# Reading an antibody interface: a lysine among glutamates

The residue to watch is a lysine on the target. It stands among glutamates on a helix, and both chains of the starting antibody reach it. Nearby, a cluster of arginines gives the same surface a second, positively charged face. A binder here has to satisfy both.

The target is CDAN1-interacting nuclease 1 from an archaeon (Euryarchaeota), and the binder is an antibody Fv with a heavy chain (HC) and a light chain (LC). Every structure and every binding outcome below is computed, not measured, so whether any design really binds is unknown. Numbering runs sequentially along each chain.

Target sequence: MLCDYFEGEGVRFRRQEELLAEQQKEHGRPISTPDLLMIDLVEINGVPISWIDAKHFYGANLSFPRKKTKKQVGRYVDEWGTGAVVYRHGFCAGLKVGGALLLDSSPLDLSKLIQD
Starting binder: VH: DVQLQESGPSLVKPSQTLSLTCSVTGDSITSGAWSWIRKFPGNRLEYMGYVNISGETYYNPSLKSRISITRDTSKNQYYLDLNSVTTEDTATYYCANLSSDYWGQGTLVTVSA VL: DIVLTQSPATLSVTPGNSVSLSCRASQSVSSSLHWYQQKSHESPRLLIKYTSFRASGIPSRFRGRGRGTRFRLSINSVETEDFGMYFCQQSFDQIDTFGGGTKLEIK

Predicted structure:
Amino acid sequence: MLCDYFEGEGVRFRRQEELLAEQQKEHGRPISTPDLLMIDLVEINGVPISWIDAKHFYGANLSFPRKKTKKQVGRYVDEWGTGAVVYRHGFCAGLKVGGALLLDSSPLDLSKLIQD
Amino acid sequence: DVQLQESGPSLVKPSQTLSLTCSVTGDSITSGAWSWIRKFPGNRLEYMGYVNISGETYYNPSLKSRISITRDTSKNQYYLDLNSVTTEDTATYYCANLSSDYWGQGTLVTVSA
Amino acid sequence: DIVLTQSPATLSVTPGNSVSLSCRASQSVSSSLHWYQQKSHESPRLLIKYTSFRASGIPSRFRGRGRGTRFRLSINSVETEDFGMYFCQQSFDQIDTFGGGTKLEIK
């Protein structure tokens, strides 16, 4: 799992369940709840990442799925900046979602900006 | 610079309503969740309830029939009403925004005949 | 209600020695467990938020760890200014709860 991976790398982050609880209390509903919200500064493939969200569906370049993902990502970017979307089943070559690094389940090139 | 200040009576008779005001300066009360917390003699803390960004309120179940929290966004104040008090409600009352670590100085309220 | 049980109720320590305070939750609070210090006649002061993150201005001798139901606050090389009450607090449930506190006192 992504949480176990980052924990094993010594990266600090907040989990979705914590974000859900906090936002339910403050807003009465969830608003922006990525799977992970990074506390340590992290780069993935050279890109600074503040949050990660995993998708269990194929990243097709179809109007409805793309629009839904862009809206979700837009909320996360407005709140925390650039993040990553992990498509566990891959995504098509033409898919783009502004403000997000798109990843599949391939090995990651991970670094921490704190080292710099 | 955010400051929270409790105000209200320091002495309340049993069966009356305890009413407190929290005045907030330096931040808008619509920007977060604002709580009432009390400390009993013997150093026990109790979370009483809060009002959230949207004005929704949530109360400790042990107080639910007696507690009311309201706010006035034009005055940037929020309020505690605790009905039918007994001597067991004697405590130091704090207003707070816990997520931002803002606390008032606390006000001791004694319930006594 | 999520009950937080702190132990011990009182810790006597000579300045310069280290201590560890325990907080146990009756059900999981994930990492939404925070530690406060309260000295006589003062408002509580946040020390550690979300299990392990020191609040602004908190010395590095304060460290938190845990997850789920078992949490600890460590104070390395206790200083005279550290004596007072320590409370854990959970924010995972709709209504927060506090532990019963640990009094840290000079030996």

In the starting model, HC Tyr50, HC Asn52 and LC Asp96 all engage target Lys25, while LC Tyr50 and LC Phe53 cover the arginine side. Each variant below is compared with the best design so far.

## 1. HC Tyr50, HC Ser99, LC Ser31

Q: The swaps are HC Tyr50 to Glu, HC Ser99 to Tyr and LC Ser31 to Asn. Tyr50 lies against target Lys25, Ser99 only grazes Glu26, and the backbone of LC Ser31 hydrogen-bonds to Glu18. Do they weaken the predicted interaction?

A: Yes, by a large margin, and the best design so far stands. The model finds no placement it trusts, so the new contacts are unknown. One plausible factor is the loss of Tyr50's aromatic ring from Lys25, but three swaps arrive together and none can be singled out.

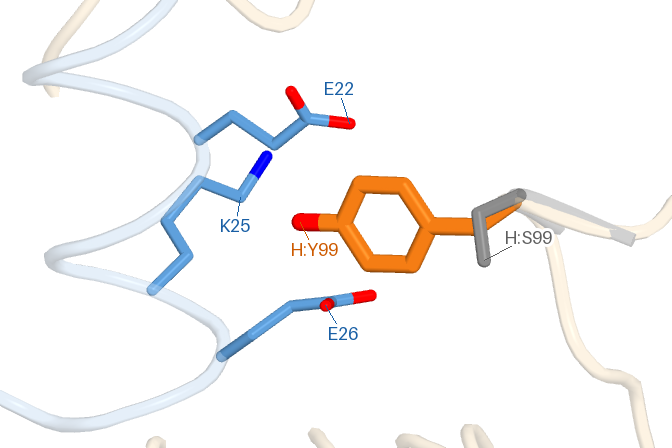
HC Ser99 to Tyr near target Glu22, Lys25 and Glu26, laid onto the earlier pose, with the old side chain gray, the new one orange and the target blue. These views use one predicted model apiece and draw its polar contacts as dashes; some don't hold up in repeat predictions, and the text doesn't count them.

## 2. LC Ser31, LC Phe53, LC Gln94

Q: The swaps are LC Ser31 to Ile, LC Phe53 to Arg and LC Gln94 to Tyr. Ser31 offers its backbone to Glu18, Phe53 covers Arg12 and Ile39, and Gln94 brushes Lys25. Up, down or flat: where does predicted binding go?

A: Down, steeply. The variant is dropped, again without a reliable pose. Arg53 would probably sit beside target Arg12, positive against positive, though the other swaps may share the blame.

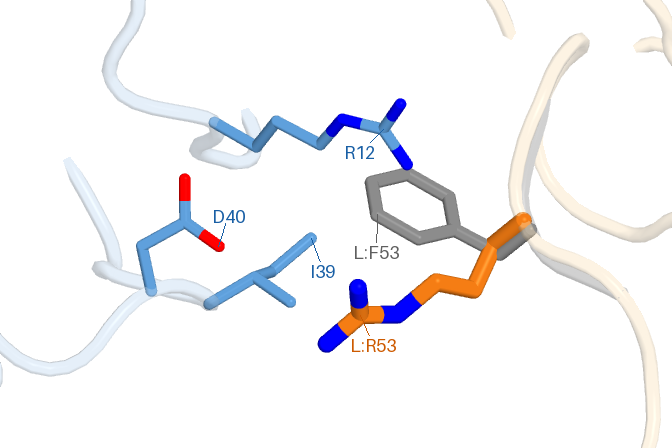
LC Phe53 to Arg near target Arg12, Ile39 and Asp40, laid onto the earlier pose.

## 3. LC Asp93

Q: A single swap, LC Asp93 to Gly. The backbone of Asp93 hydrogen-bonds to Lys25. What's the verdict?

A: Favourable: binding is predicted to improve, and Gly93 is carried forward. The backbone bond to Lys25 is still there, so the listed contacts don't explain the gain. Removing a negative charge from an acid-rich neighbourhood may help.

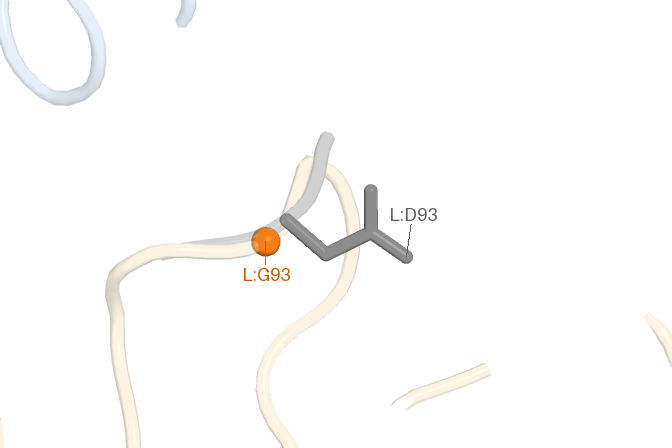
LC Asp93 to Gly, with no target residue close enough to be drawn.

## 4. HC Gly32, LC Ala55

Q: The swaps are HC Gly32 to Asp and LC Ala55 to Gly. Neither original residue holds a steady contact with the target. Is the target predicted to be bound less tightly?

A: Yes, much less tightly, so neither swap is kept. No dependable pose emerges. Asp32 may bring a negative charge too near target Glu26, but the pair is not separated.

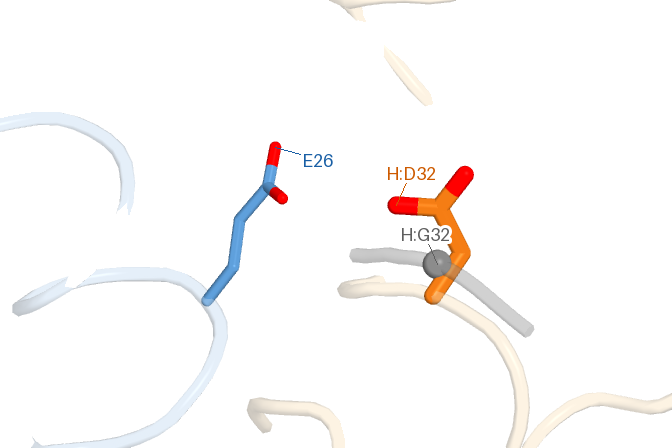
HC Gly32 to Asp, with target Glu26.

## 5. HC Tyr50, LC Phe53, LC Phe92

Q: The swaps are HC Tyr50 to Phe, LC Phe53 to Lys and LC Phe92 to Asp. Tyr50 covers Lys25, Phe53 covers Arg12 and Ile39, and Phe92 rests on Glu17 and Ala21. How would you rate them for binding?

A: Harmful, most likely, and strongly so; the variant is set aside with its pose unresolved. Two swaps probably set like charges together: Lys53 by Arg12, and Asp92 by Glu17. The part played by Phe50 can't be told.

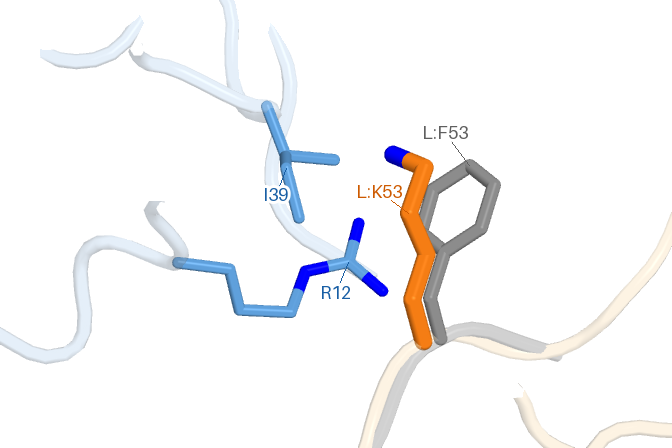
LC Phe53 to Lys near target Arg12 and Ile39, laid onto the earlier pose.

## 6. HC Glu56, HC Ser100, LC Gly93

Q: The swaps are HC Glu56 to Asn, HC Ser100 to Arg and LC Gly93 back to Asp. Glu56 skims Gly28, Ser100 touches nothing steadily, and Gly93 holds Lys25 through its backbone. How does this look for binding?

A: Poor: binding is predicted to weaken, and Gly93 stays. Asp93 keeps the backbone bond, while Asn56 and Arg100 make no steady contact. Elsewhere, LC Tyr50 loses its hydrogen bond to Glu22. The return of a negative charge at 93 may contribute, though the other swaps cloud the picture.

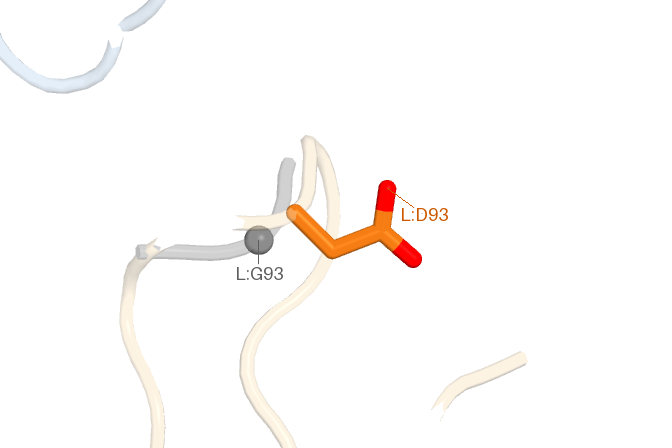
LC Gly93 to Asp, with no target residue close enough to be drawn.

## 7. HC Asn52, LC Ser31

Q: The swaps are HC Asn52 to Tyr and LC Ser31 to His. Asn52's side chain hydrogen-bonds to the backbone of Lys25 and lies on Glu26; Ser31's side chain bonds to Glu18. Does the change weaken the predicted interaction?

A: Yes, severely, and both swaps are discarded. The model can't place the complex with confidence. Tyrosine is much larger than asparagine and may not fit where Asn52 sits, but His31 could matter too.

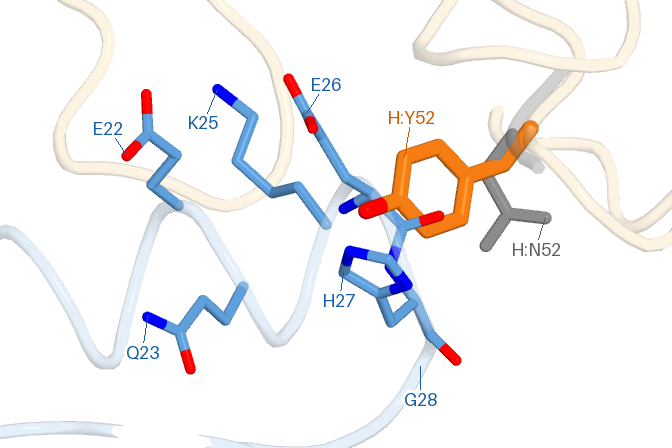
HC Asn52 to Tyr near target Lys25, Glu26 and His27, laid onto the earlier pose.

## 8. HC Glu56, LC Ile95

Q: The swaps are HC Glu56 to Asn and LC Ile95 to Leu. Glu56 just reaches Gly28, and Ile95 has no steady target contact. Up, down or flat?

A: Flat: predicted binding is about the same, and the best design so far is retained. Neither new residue makes a steady contact. The likely reason is that the old ones contributed little to lose.

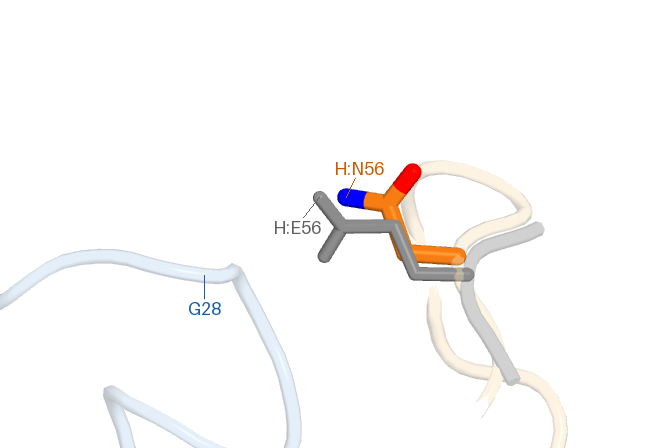
HC Glu56 to Asn, with target Gly28.

## 9. HC Ile53, LC Ser52

Q: The swaps are HC Ile53 to Leu and LC Ser52 to Asp. Ile53 shares a backbone-to-backbone hydrogen bond with Glu26 and covers Glu26 and His27; Ser52 lightly meets Arg12. What's the verdict?

A: Unfavourable, with weaker predicted binding; neither swap is kept. Leu53 keeps the backbone bond and Glu26 but loses His27, perhaps because its side chain branches differently. Asp52 still only grazes Arg12, despite the opposite charge.

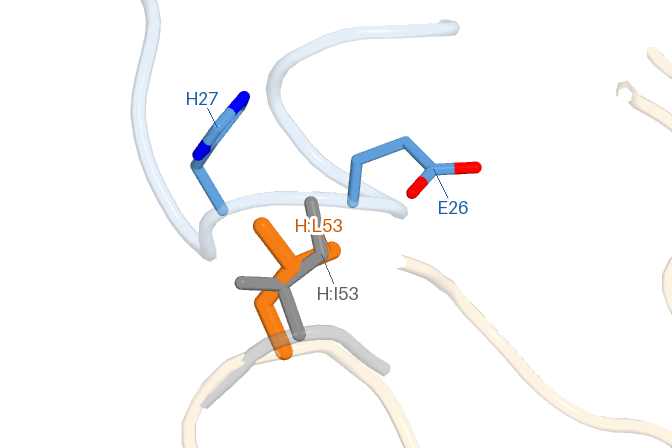
HC Ile53 to Leu, with target Glu26 and His27.

## 10. LC Ser30, LC Ser31, LC Tyr50

Q: The swaps are LC Ser30 to Pro, LC Ser31 to Gln and LC Tyr50 to Trp. Ser30 hydrogen-bonds to Glu17, and Ser31's side chain to Glu18. Tyr50 bonds to Arg14 and Glu22 and lies over Arg14 and Glu18. Is the target predicted to be bound less tightly?

A: No, about equally tightly, so the swaps are not carried forward. Pro30 rests on Glu17 and Glu18, Gln31 bonds to Glu18 through its backbone, and Trp50 covers Arg14 and Ile39. Neighbouring LC Ser32 gains bonds to Glu18. These gains probably offset the lost hydrogen bonds.

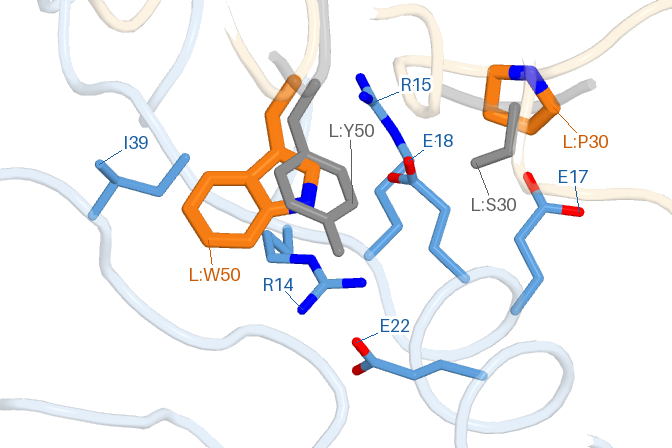
LC Tyr50 to Trp and LC Ser30 to Pro, with target Arg14, Glu17, Glu18 and Ile39 among those drawn.

## 11. LC Ser31, LC Phe53

Q: The swaps are LC Ser31 to Gly and LC Phe53 to Ser. Ser31's side chain hydrogen-bonds to Glu18, and Phe53 covers Arg12 and Ile39. How would you rate them?

A: Beneficial, most likely: predicted binding improves, and both swaps are carried forward. Gly31 bonds to Glu18 through its backbone, while Ser53 keeps only Ile39. Contacts shrink rather than grow, so they don't explain the gain.

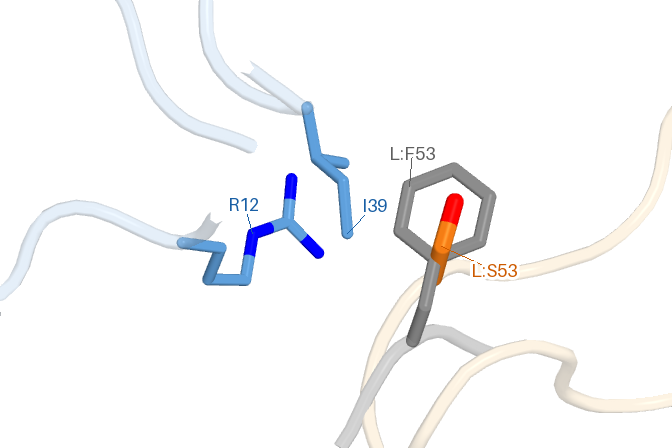
LC Phe53 to Ser, with target Arg12 and Ile39.

## 12. LC Tyr50, LC Phe92

Q: The swaps are LC Tyr50 to Ile and LC Phe92 to Leu. Tyr50 covers Arg14 and hydrogen-bonds to Glu22; Phe92 spans Glu17, Glu18 and Ala21. How does this look for binding?

A: Poor: binding is predicted to fall sharply, and both aromatics stay. Ile50 meets only Glu18, and Leu92 only Glu17. Hydrogen bonds also vanish from HC Asn52, HC Ser54 and LC Ser52. Two smaller, non-aromatic side chains probably cover too little surface, though their shares can't be split.

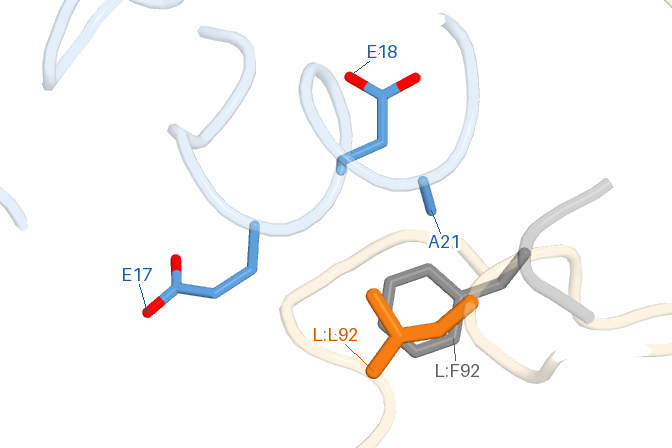
LC Phe92 to Leu, with target Glu17, Glu18 and Ala21.

## 13. HC Glu56, HC Ser99, LC Ser52

Q: The swaps are HC Glu56 to Gln, HC Ser99 to Lys and LC Ser52 to Phe. Glu56 skims Gly28, Ser99 hydrogen-bonds to Glu26, and Ser52's backbone bonds to Arg12. Do they weaken the predicted interaction?

A: No, it tightens, and all three are carried forward. Lys99 forms salt bridges with Glu22 and Glu26, Phe52 covers Arg12 and Ile39, and Gln56 grazes His27 and Gly28. LC Ser53 lets go of Ile39. Lys99's charge match is a likely contributor, but the gain belongs to the set.

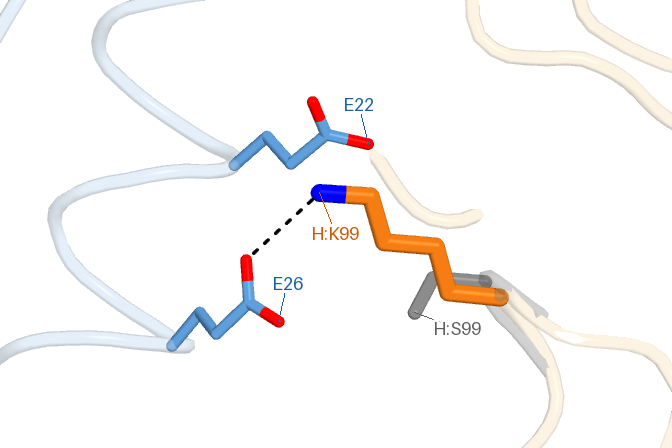
HC Ser99 to Lys, with target Glu22 and Glu26.

## 14. LC Gly31, LC Phe52

Q: The swaps are LC Gly31 back to Ser and LC Phe52 to Asn. Gly31's backbone bonds to Glu18, and Phe52 covers Arg12 and Ile39. Up, down or flat?

A: Down, by prediction, so Gly31 and Phe52 remain. Ser31 adds a side-chain bond to Glu18, yet Asn52 keeps only Arg12. LC Ser53 regains Ile39, and LC Phe92 loses Glu18. Small, polar Asn52 probably replaces phenylalanine's greasy contact poorly.

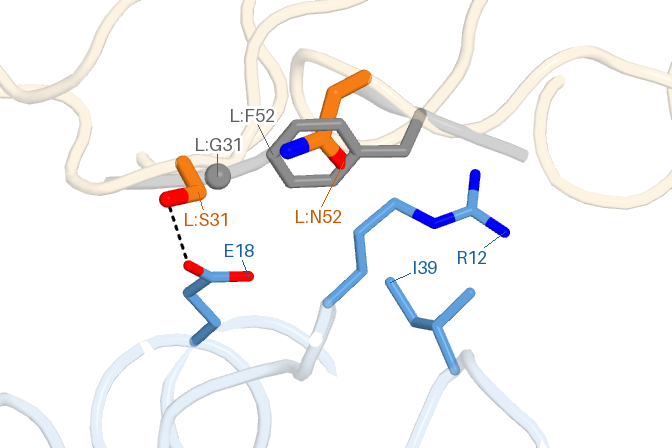
LC Gly31 to Ser and LC Phe52 to Asn, with target Arg12, Glu18 and Ile39.

## 15. HC Gly32, LC Phe52, LC Gln94

Q: The swaps are HC Gly32 to Asn, LC Phe52 to Arg and LC Gln94 to Trp. Gly32 has no steady contact, Phe52 covers Arg12 and Ile39, and Gln94 brushes Lys25. What's the verdict?

A: Unfavourable, with weaker predicted binding; none is kept. Trp94 now covers Gln24 and Lys25, but Arg52 loses Ile39 and lies against Arg12, where like charges probably repel. Asn32 still makes no steady contact.

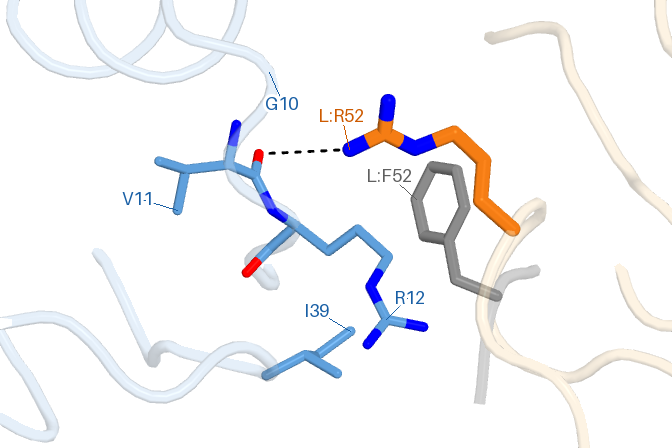
LC Phe52 to Arg, with target Arg12 and Ile39 among those drawn.

## The best design overall

The best design is the one from variant 13. It differs from the start by HC Glu56 to Gln and Ser99 to Lys, and by LC Ser31 to Gly, Ser52 to Phe, Phe53 to Ser and Asp93 to Gly. It is predicted to bind far better than the start.

Final binder: VH: DVQLQESGPSLVKPSQTLSLTCSVTGDSITSGAWSWIRKFPGNRLEYMGYVNISGQTYYNPSLKSRISITRDTSKNQYYLDLNSVTTEDTATYYCANLKSDYWGQGTLVTVSA VL: DIVLTQSPATLSVTPGNSVSLSCRASQSVSGSLHWYQQKSHESPRLLIKYTFSRASGIPSRFRGRGRGTRFRLSINSVETEDFGMYFCQQSFGQIDTFGGGTKLEIK

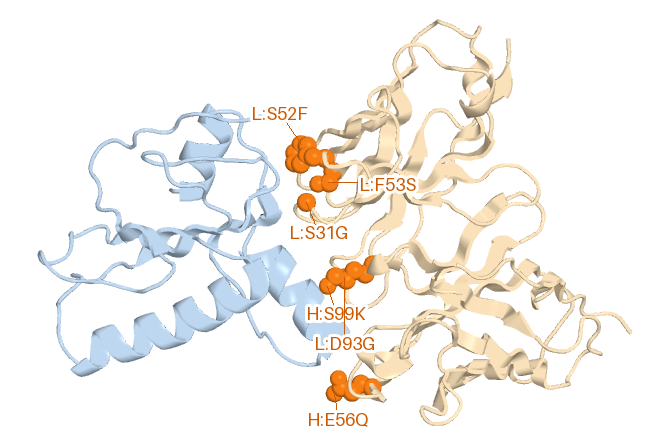
The whole final complex, target pale blue and binder pale orange, with the changed side chains as orange spheres.

## What this target wants from a binder

The predictions favor matching each face of the site. Around Lys25, they favor HC Tyr50 and Asn52, with LC Asp96, never varied, supplying a salt bridge. Against Glu22 and Glu26, a positive side chain at HC 99 looks well suited. HC Ile53 seems preferable to leucine.

On the light chain, aromatic residues at 50 and 92 appear to matter: Trp50 is tolerated in company, while Ile50 and Leu92 together fare badly. At 52, phenylalanine looks better than asparagine or arginine beside Arg12 and Ile39. At 31, glycine suffices, since its backbone still reaches Glu18.

Avoid positive charges at LC 52 and 53, near Arg12, and be wary of negative ones at LC 92 and HC 32, near glutamates. Only glycine at LC 93 is tested alone; the other lessons come from combined swaps and deserve matching doubt.